# Mutating a nanobody against a Rhodococcus DUF3263 protein

The starting design is a 122-residue nanobody that meets its target, a DUF3263 domain-containing protein from Rhodococcus, with both its CDR loops and its framework.

Target: MTEKLGDALIDFALRWAPFGGPNDDDLLVEFGMTSRTYYNRLARALRVRPPAEVGEDIHRALLALCYRPHTTSYESEPSHMT

Starting design: QVQLQESGGGLVQAGGSLRLSCAASGSVSNILFMGWYRQAPGKEREFVATIWSGNIIPYADSVKGRFTISRDNAKNTVYLQMNSLKPEDTAVYYCAVGLAIVGPGGGIDTYWGQGTQVTVSS

In silico complex, binder last:
């Protein structure tokens, strides 16, 4: 049982993944980063970890967050059902 | 489609305990996480605890040591045992269930419950 994966960028993504990722304000407060910088670094952090260490489905899902458009408002996200 | 059935909220005195349940039904293959978020009046919805398929179980700092999240995989049900409750825990608690999107592009499809009220009186 593990509370964290030990990488700050990945652990923050786990917290915010249910919302489609962290927003710009949360990223500035937590890391002093823009969304573009955060997601570029997050993708890098994910690529240096084997998928088996994170969980293959989790690894794939978090990488998918990195490649979605994050600099503007979304109008067509899948499953906006909340 | 996924349906979420939340239960276990209510009114309790400070120091008391409650146990929340959330059962997921429907097309529930590929669950990545189940968990709980909460929203107090006038505040944004905040993270409480999630349980991920790899046994990764993050908690908000404000609930560590008092709340325990657990999951019954056979029933696709997540539980939140809330002990030593404080008035500041008063909120609507929302179940969240994330499914892996299969196919190119991937991602997470998140479903939210309707919420259950937890009120902690002093």
């Amino acid at each position: 049982m593990t509370e964290k994966l030990g990488d700050a960028l990945i652990d923050f993504a786990l917290r915010w993944a249910p919302f489609g990722g962290p927003n710009d304000d949360d990223l500035l407060v937590e890391f002093g980063m823009t969304s573009r910088t955060y997601y570029n670094r997050l993708a890098r952090a994910l690529r240096v970890r084997p998928p088996a260490e994170v969980g293959e489905d989790i690894h794939r899902a978090l990488l998918a967050l990195c490649y979605r458009p994050h600099t503007t408002s979304y109008e067509s996200e899948p499953s906006h059902m909340t | 489609q996924v349906q979420l059935q939340e239960s276990g909220g209510g009114l309790v005195q400070a120091g008391g305990s409650l146990r929340l349940s959330c059962a997921a039904s429907g097309s529930v293959s590929n669950i990545l996480f189940m968990g709980w978020y909460r929203q107090a009046p006038g505040k944004e919805r905040e993270f409480v605890a999630t349980i991920w398929s790899g046994n990764i179980i993050p908690y908000a700092d404000s609930v560590k040591g008092r709340f325990t999240i657990s999951r019954d995989n056979a029933k696709n049900t997540v539980y939140l045992q809330m002990n030593s409750l404080k008035p500041e825990d008063t909120a609507v608690y929302y179940c969240a269930v994330g499914l892996a999107i299969v196919g190119p592009g991937g991602g997470i499809d998140t479903y939210w419950g309707q919420g259950t009220q937890v009120t902690v009186s002093s």

Numbering runs sequentially along each chain, not by an antibody scheme. The binder's F33, Y37, R45, T110 and W112 gather around the target's P18–F19 loop. Its W52 lies against helical target residues L14, A17 and I58, while L32 and I108 reach target D57 and A61.

All structures and effects here come from comparing computed models, not from measurement. Each trial mutates the reference, meaning the best design so far.

## 1. G105Q

G105 in CDR3 only grazes target A64. What does glutamine do here?

Prediction: Binding is essentially unchanged, and the reference stays. Q105 also just grazes A64, so its polar side chain seems to add little.

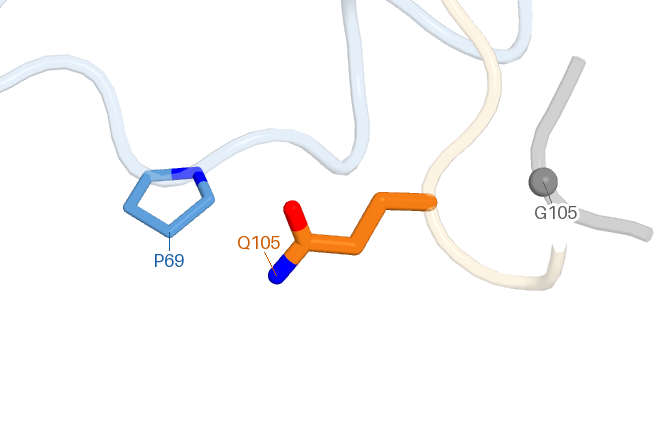
G105Q near target P69, with the old side chain gray, the new one orange and target residues blue. Each close-up shows one of several predicted models, with close polar atoms joined by dashes; a bond that most other predictions lack is treated as absent in the text.

## 2. D109A

D109 in CDR3 has no lasting target contact. Does its charge matter?

Prediction: Affinity is expected to stay level, so D109 is kept. Alanine also stays clear of the target, suggesting the charge contributes little.

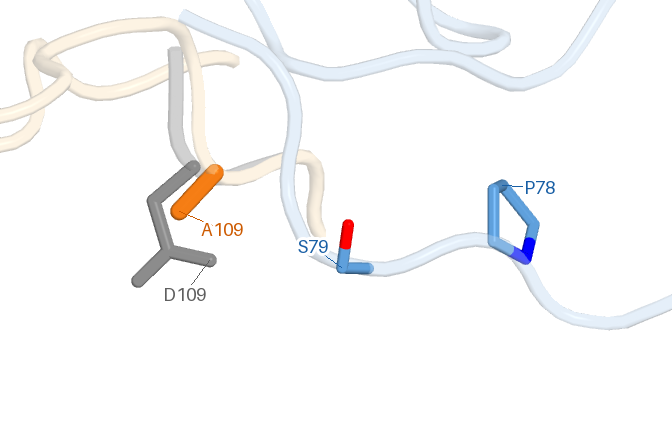
D109A with target P78 and S79.

## 3. L32N, T110M, Y111E

L32 in CDR1 touches target D57. In CDR3, T110 rests on target P18 and hydrogen-bonds to its backbone, while Y111 has no steady contact. What if all three change?

Prediction: The set is predicted to impair binding and is dropped. No reliable pose emerges, so contacts cannot explain the loss.

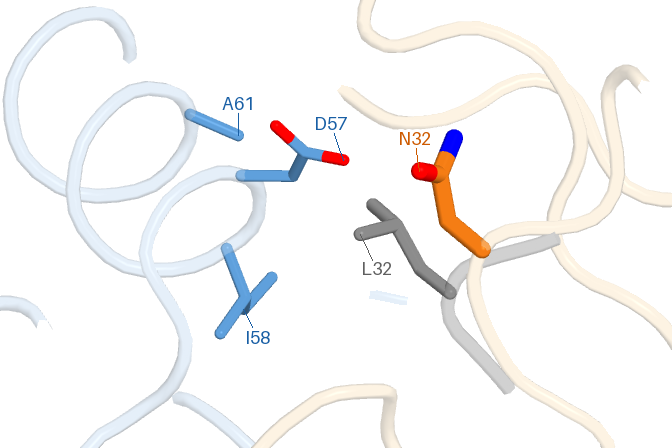
L32N with target D57, I58 and A61.

## 4. F33L

F33 in CDR1 lies against target P18. How does leucine compare?

Prediction: This is a predicted gain, and it becomes the reference. L33 keeps the P18 contact; a smaller hydrophobic side chain may fit better among the aromatic residues around that proline.

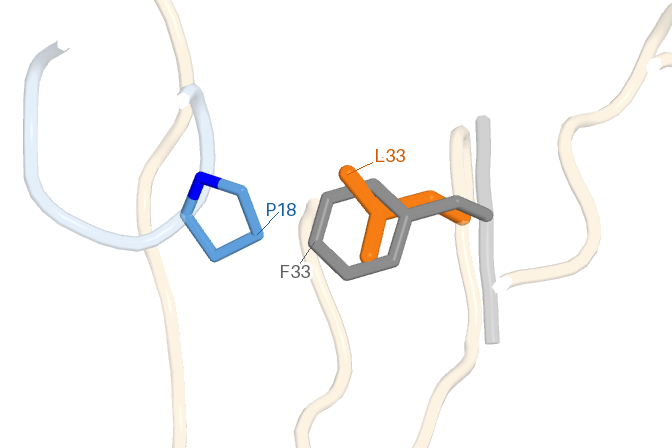
F33L with target P18.

## 5. I56N, I57T, I108F, T110I

In CDR2, I56 touches target L5, while I57 touches M1 and shares a backbone hydrogen bond with T2. In CDR3, I108 meets target A61 and T110 holds P18. How do these replacements fare?

Prediction: They are predicted to destabilize the complex greatly and are discarded. The pose moves: N56 meets target I58, T57 disengages, and L32 loses its contact with I58. F108 reaches A17 and A61, and I110 touches P18 without the hydrogen bond. Releasing the target's N-terminus may contribute.

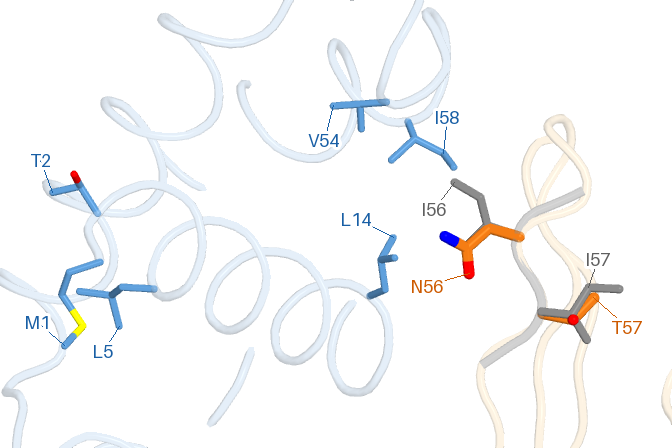
I56N and I57T with target M1, T2, L5 and I58.

## 6. S53A, I57L, T110I

S53 in CDR2 brushes target I58, I57 holds M1 and T2, and T110 bonds to P18. What follows from these hydrophobic replacements?

Prediction: They are expected to reduce affinity, so the reference stands. In a shifted pose, A53 still brushes I58, L57 trades the N-terminus for L14, and I110 touches P18 without bonding. A new hydrogen bond from W52 to the target's L14 backbone apparently fails to compensate.

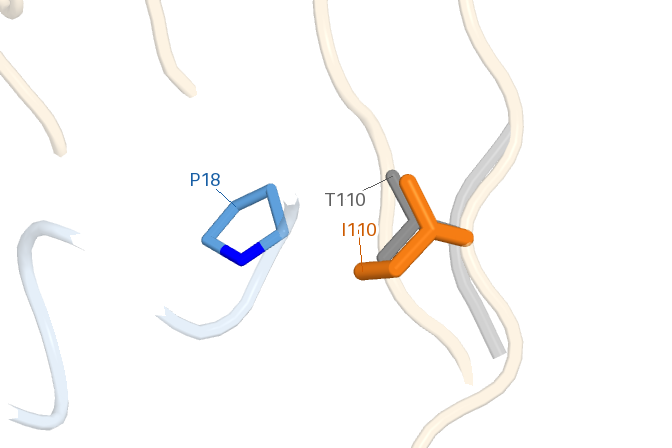
T110I with target P18, the old binder overlaid on the new pose.

## 7. W52D, S53Y, I57L

W52 in CDR2 covers target L14, A17 and I58, S53 skims I58, and I57 holds M1 and T2. What happens when they change together?

Prediction: A large predicted loss rules the set out. The model finds no dependable arrangement. Aspartate plausibly suits this hydrophobic patch poorly, but its effect is not isolated.

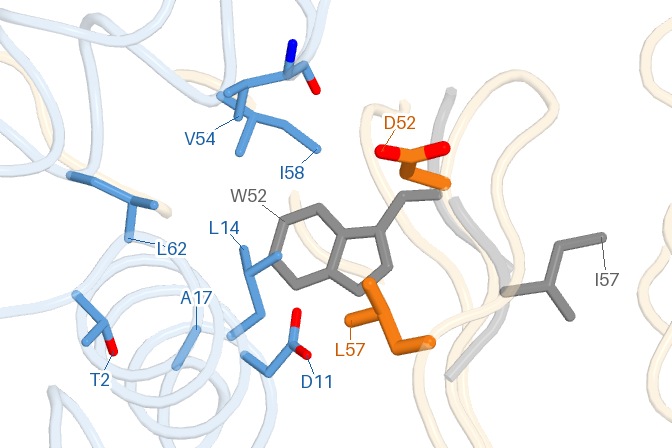
W52D and I57L with target T2, L14, A17 and I58.

## 8. I57M

I57 contacts target M1 and the T2 backbone. What does methionine alone do?

Prediction: It is predicted to impair binding, and I57 stays. M57 makes no lasting contact. Isoleucine's β-branched shape may favor the extended backbone that pairs with T2.

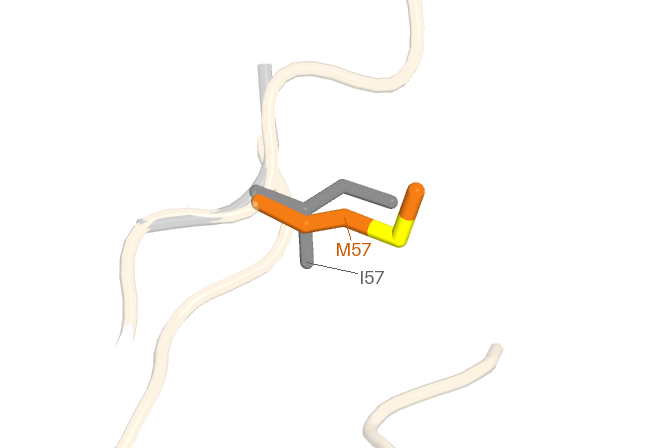
I57M, with the old binder overlaid on the new pose.

## 9. T110M

T110 both touches target P18 and bonds to its backbone. How does methionine fare without a hydroxyl?

Prediction: No clear change in binding is predicted, and T110 remains. M110 keeps the P18 contact without the hydrogen bond, so that bond seems dispensable here. The loss in trial 3 thus probably involves the other mutations.

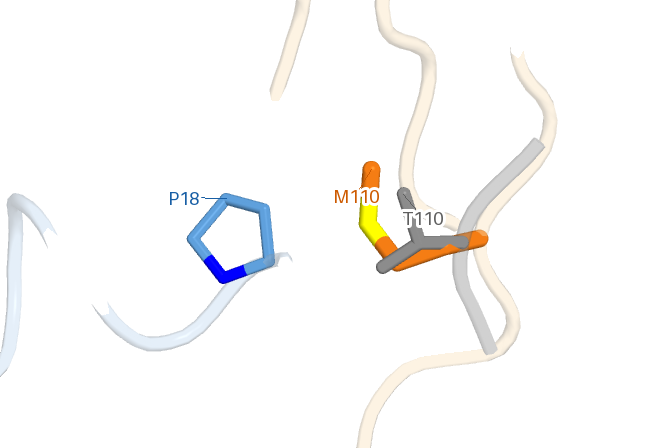
T110M with target P18.

## 10. W52Y, G54N, G106D

W52 covers target L14, A17 and I58. G54 in CDR2 skims I58, and G106 in CDR3 skims A64 and R68. What do the new side chains bring?

Prediction: Together they are expected to enhance affinity, and all enter the reference. Y52 keeps L14 and I58 and hydrogen-bonds to the L14 backbone. N54 bonds to the target's V54 backbone and touches I58, while D106 meets target R60. Added backbone bonds and complementary charge could each help.

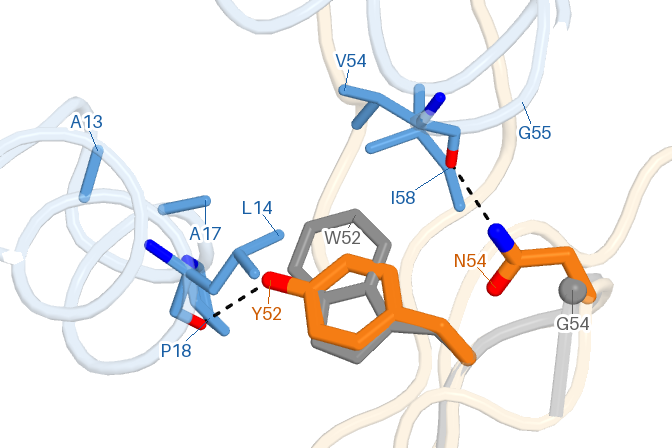
W52Y and G54N with target L14, V54 and I58, the old binder overlaid on the new pose.

## 11. P104R

P104 in CDR3 makes no steady target contact. Does arginine change anything?

Prediction: Modelled binding is about the same, so the reference is unchanged. R104 finds no lasting partner either.

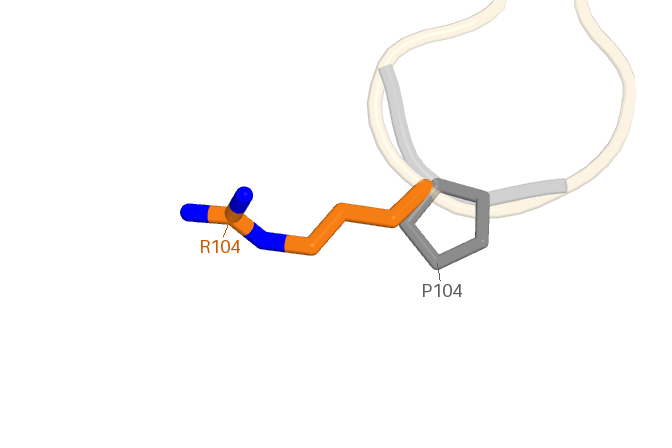
Close-up of P104R.

## 12. L32F

L32 sits against target D57 and I58. What does an aromatic ring do here?

Prediction: It is predicted to impair binding severely and is rejected. F32 keeps both contacts and adds A61, and I56 gains target V54, but framework W112 loses P18. The bulkier ring may push the binder out of register.

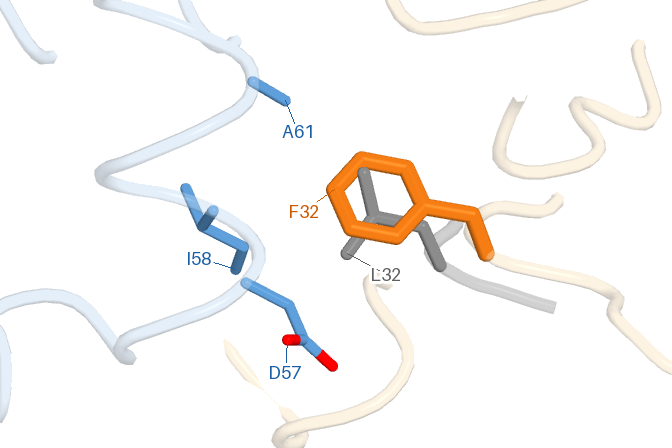
L32F with target D57, I58 and A61.

## 13. I108G

I108 rests on target A17 and A61. What if its side chain goes?

Prediction: The result is a predicted loss, so I108 stays. Glycine loses both contacts, D106 leaves R60, and T110 loses its hydrogen bond. Binder A100 and I101 newly engage target D57 and R60, suggesting that CDR3 rearranges without its hydrophobic anchor.

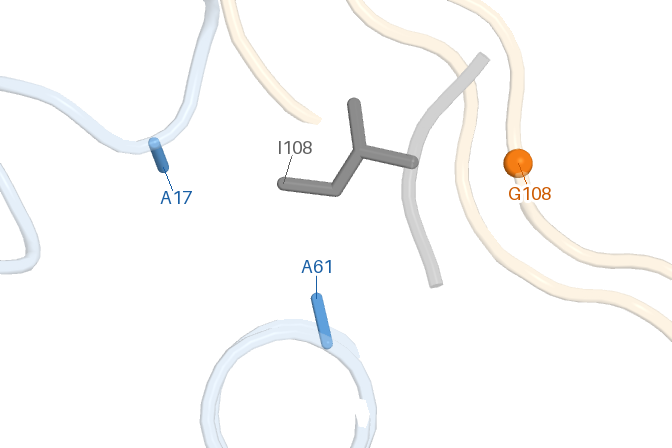
I108G with target A17 and A61.

## 14. L33F, N54S, D106R

L33 touches target P18, N54 engages V54 and I58, and D106 meets R60. How does this combination fare?

Prediction: It is expected to reduce affinity sharply and is set aside. No trustworthy pose is found. It reverses the favorable F33L, and arginine might repel target R60, but the causes cannot be separated.

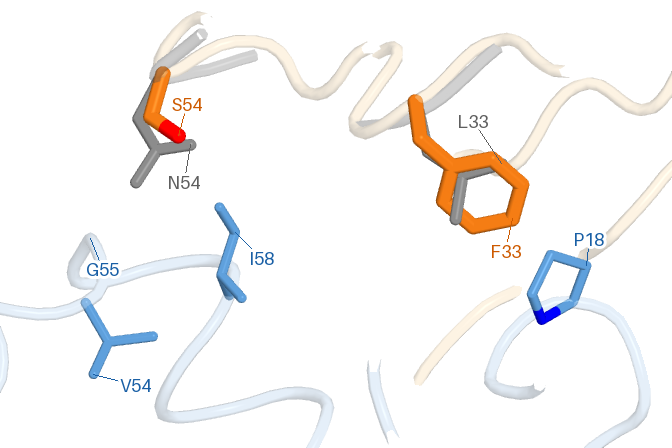
N54S and L33F with target P18, V54 and I58, the variant overlaid on the earlier design's pose.

## 15. T50I, P58L, P104R, G107Q

In CDR2, T50 has no steady contact and P58 grazes target L14. In CDR3, P104 is free and G107 grazes A61 and A64. What is their joint effect?

Prediction: The mutations are predicted to stabilize the complex, and all are carried forward. I50 reaches target P18 and L58 lies against D11 and L14, while R104 and Q107 have no steady partners. Added nonpolar contact from CDR2 is a likely explanation, though no single mutation can be credited.

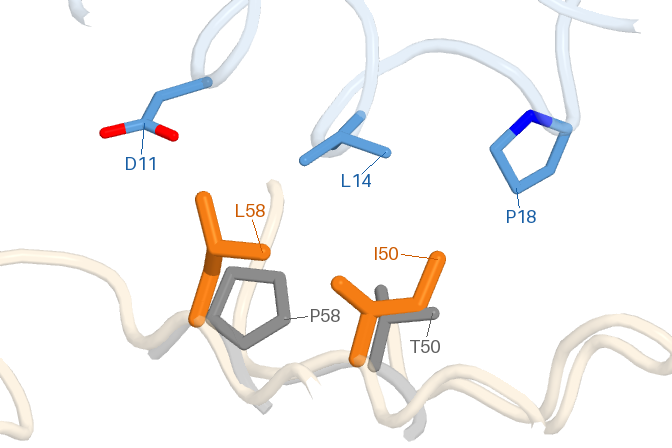
P58L and T50I with target D11, L14 and P18.

## 16. Y52M

Y52 touches target L14 and I58 and bonds to the L14 backbone. Can methionine stand in?

Prediction: A large loss is predicted, and Y52 is retained. M52 touches both residues but forms no hydrogen bond. L33 also loses P18, and Y37 and F47 lose target W16. Since tryptophan also serves here, a large rigid ring may help seat the wider interface.

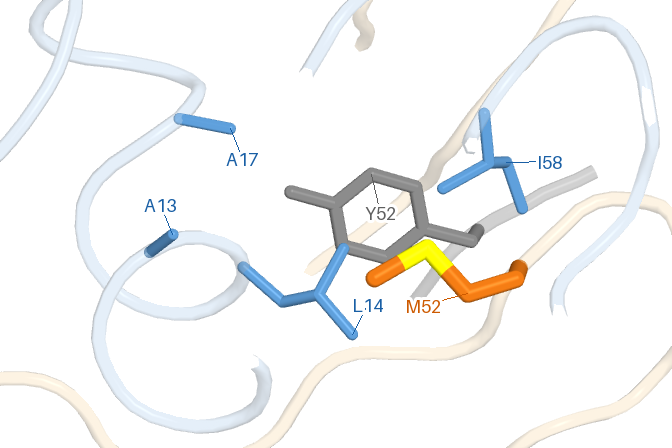
Y52M with target L14 and I58.

## 17. N54W, L58N, Q107Y, I108L

N54 bonds to the target's V54 backbone, L58 touches D11 and L14, Q107 is free, and I108 meets A61. What comes of replacing them?

Prediction: The complex is predicted to be strongly destabilized, and the reference holds. With no convincing pose, contacts cannot show which mutation matters.

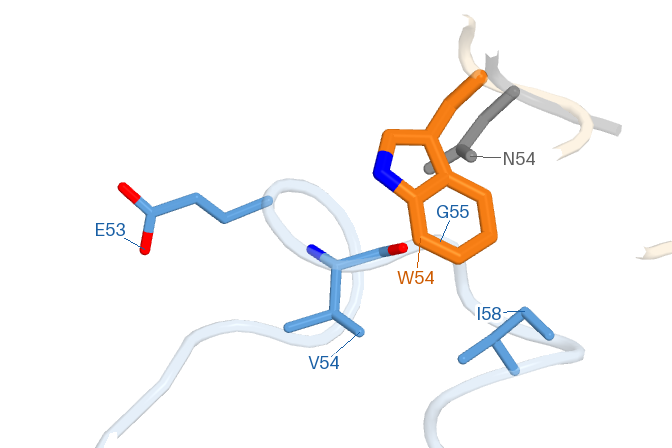
N54W with target E53, V54, G55 and I58.

## 18. Y52H, I56D, L58T

Y52 engages target L14 and I58, I56 brushes L14 and V54, and L58 touches D11 and L14. How does a more polar CDR2 fare?

Prediction: Affinity is expected to fall steeply, so none is kept. The pose is uncertain, but less hydrophobic cover for target L14 is a plausible cause.

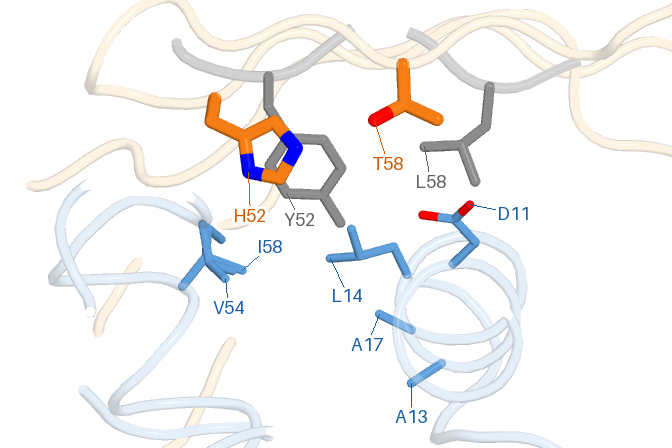
Y52H and L58T with target D11, L14 and I58.

## 19. Y52R, S53D, I56L, T110G

Y52 holds target L14 and I58, S53 skims I58, I56 skims L14 and V54, and T110 bonds to P18. What do these mutations do?

Prediction: They bring a large predicted loss and are dropped. The binder shifts, and R52 leaves L14, keeping I58 and bonding to the V54 backbone. D53 and L56 lack steady contacts, G110 only grazes P18, and N54 loses its bond. Y37 and W112 leave P18, which probably outweighs new contacts from L33 to target I58 and A96 to F19.

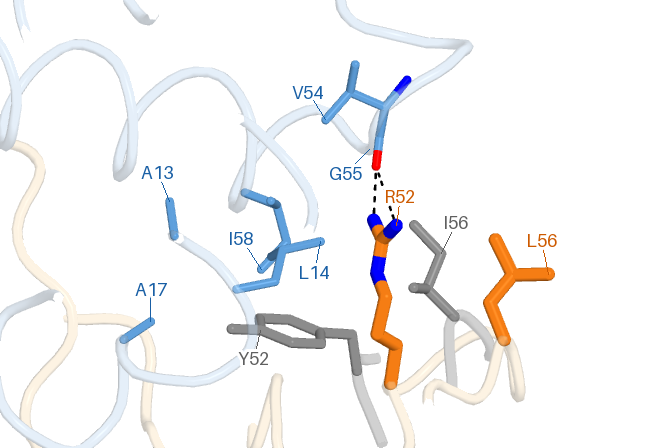
Y52R and I56L with target L14, V54 and I58.

## The resulting design

The best design comes from trial 15 and carries F33L, T50I, W52Y, G54N, P58L, P104R, G106D and G107Q. It is predicted to bind far better than the start, with a confidently modelled interface.

Final design: QVQLQESGGGLVQAGGSLRLSCAASGSVSNILLMGWYRQAPGKEREFVAIIYSNNIILYADSVKGRFTISRDNAKNTVYLQMNSLKPEDTAVYYCAVGLAIVGRGDQIDTYWGQGTQVTVSS

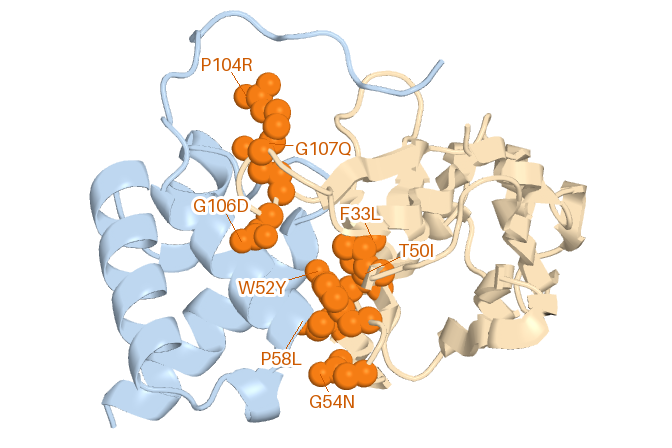
The final complex, with the target pale blue, the binder pale orange and side chains that differ from the start as orange spheres.

## What this target wants

The predictions favor a hydrophobic cradle for the target's P18–F19 loop, built from binder L33, Y37, I50, T110 and W112, with R45 alongside. Leucine is preferred to phenylalanine at 33, while 110 tolerates methionine. Framework Y37 and F47 also engage target R15 and W16.

Against the target's helices, they favor a large aromatic residue at binder position 52, spanning L14 and I58, with leucine at 32 and isoleucine at 108. Y52, N54, L58 and D106 offer backbone hydrogen bonds, cover for L14 and a partner for R60, though each arrives in a group. Isoleucine is preferred to methionine at 57, although its N-terminal contacts are absent from the final interface.

The predictions argue against phenylalanine at 32, methionine at 52, glycine at 108 and combinations that put charge into the hydrophobic face of CDR2. The single changes at 104, 105 and 109 make little difference. Extra contacts at one position are not enough if the binder loses its hold around P18.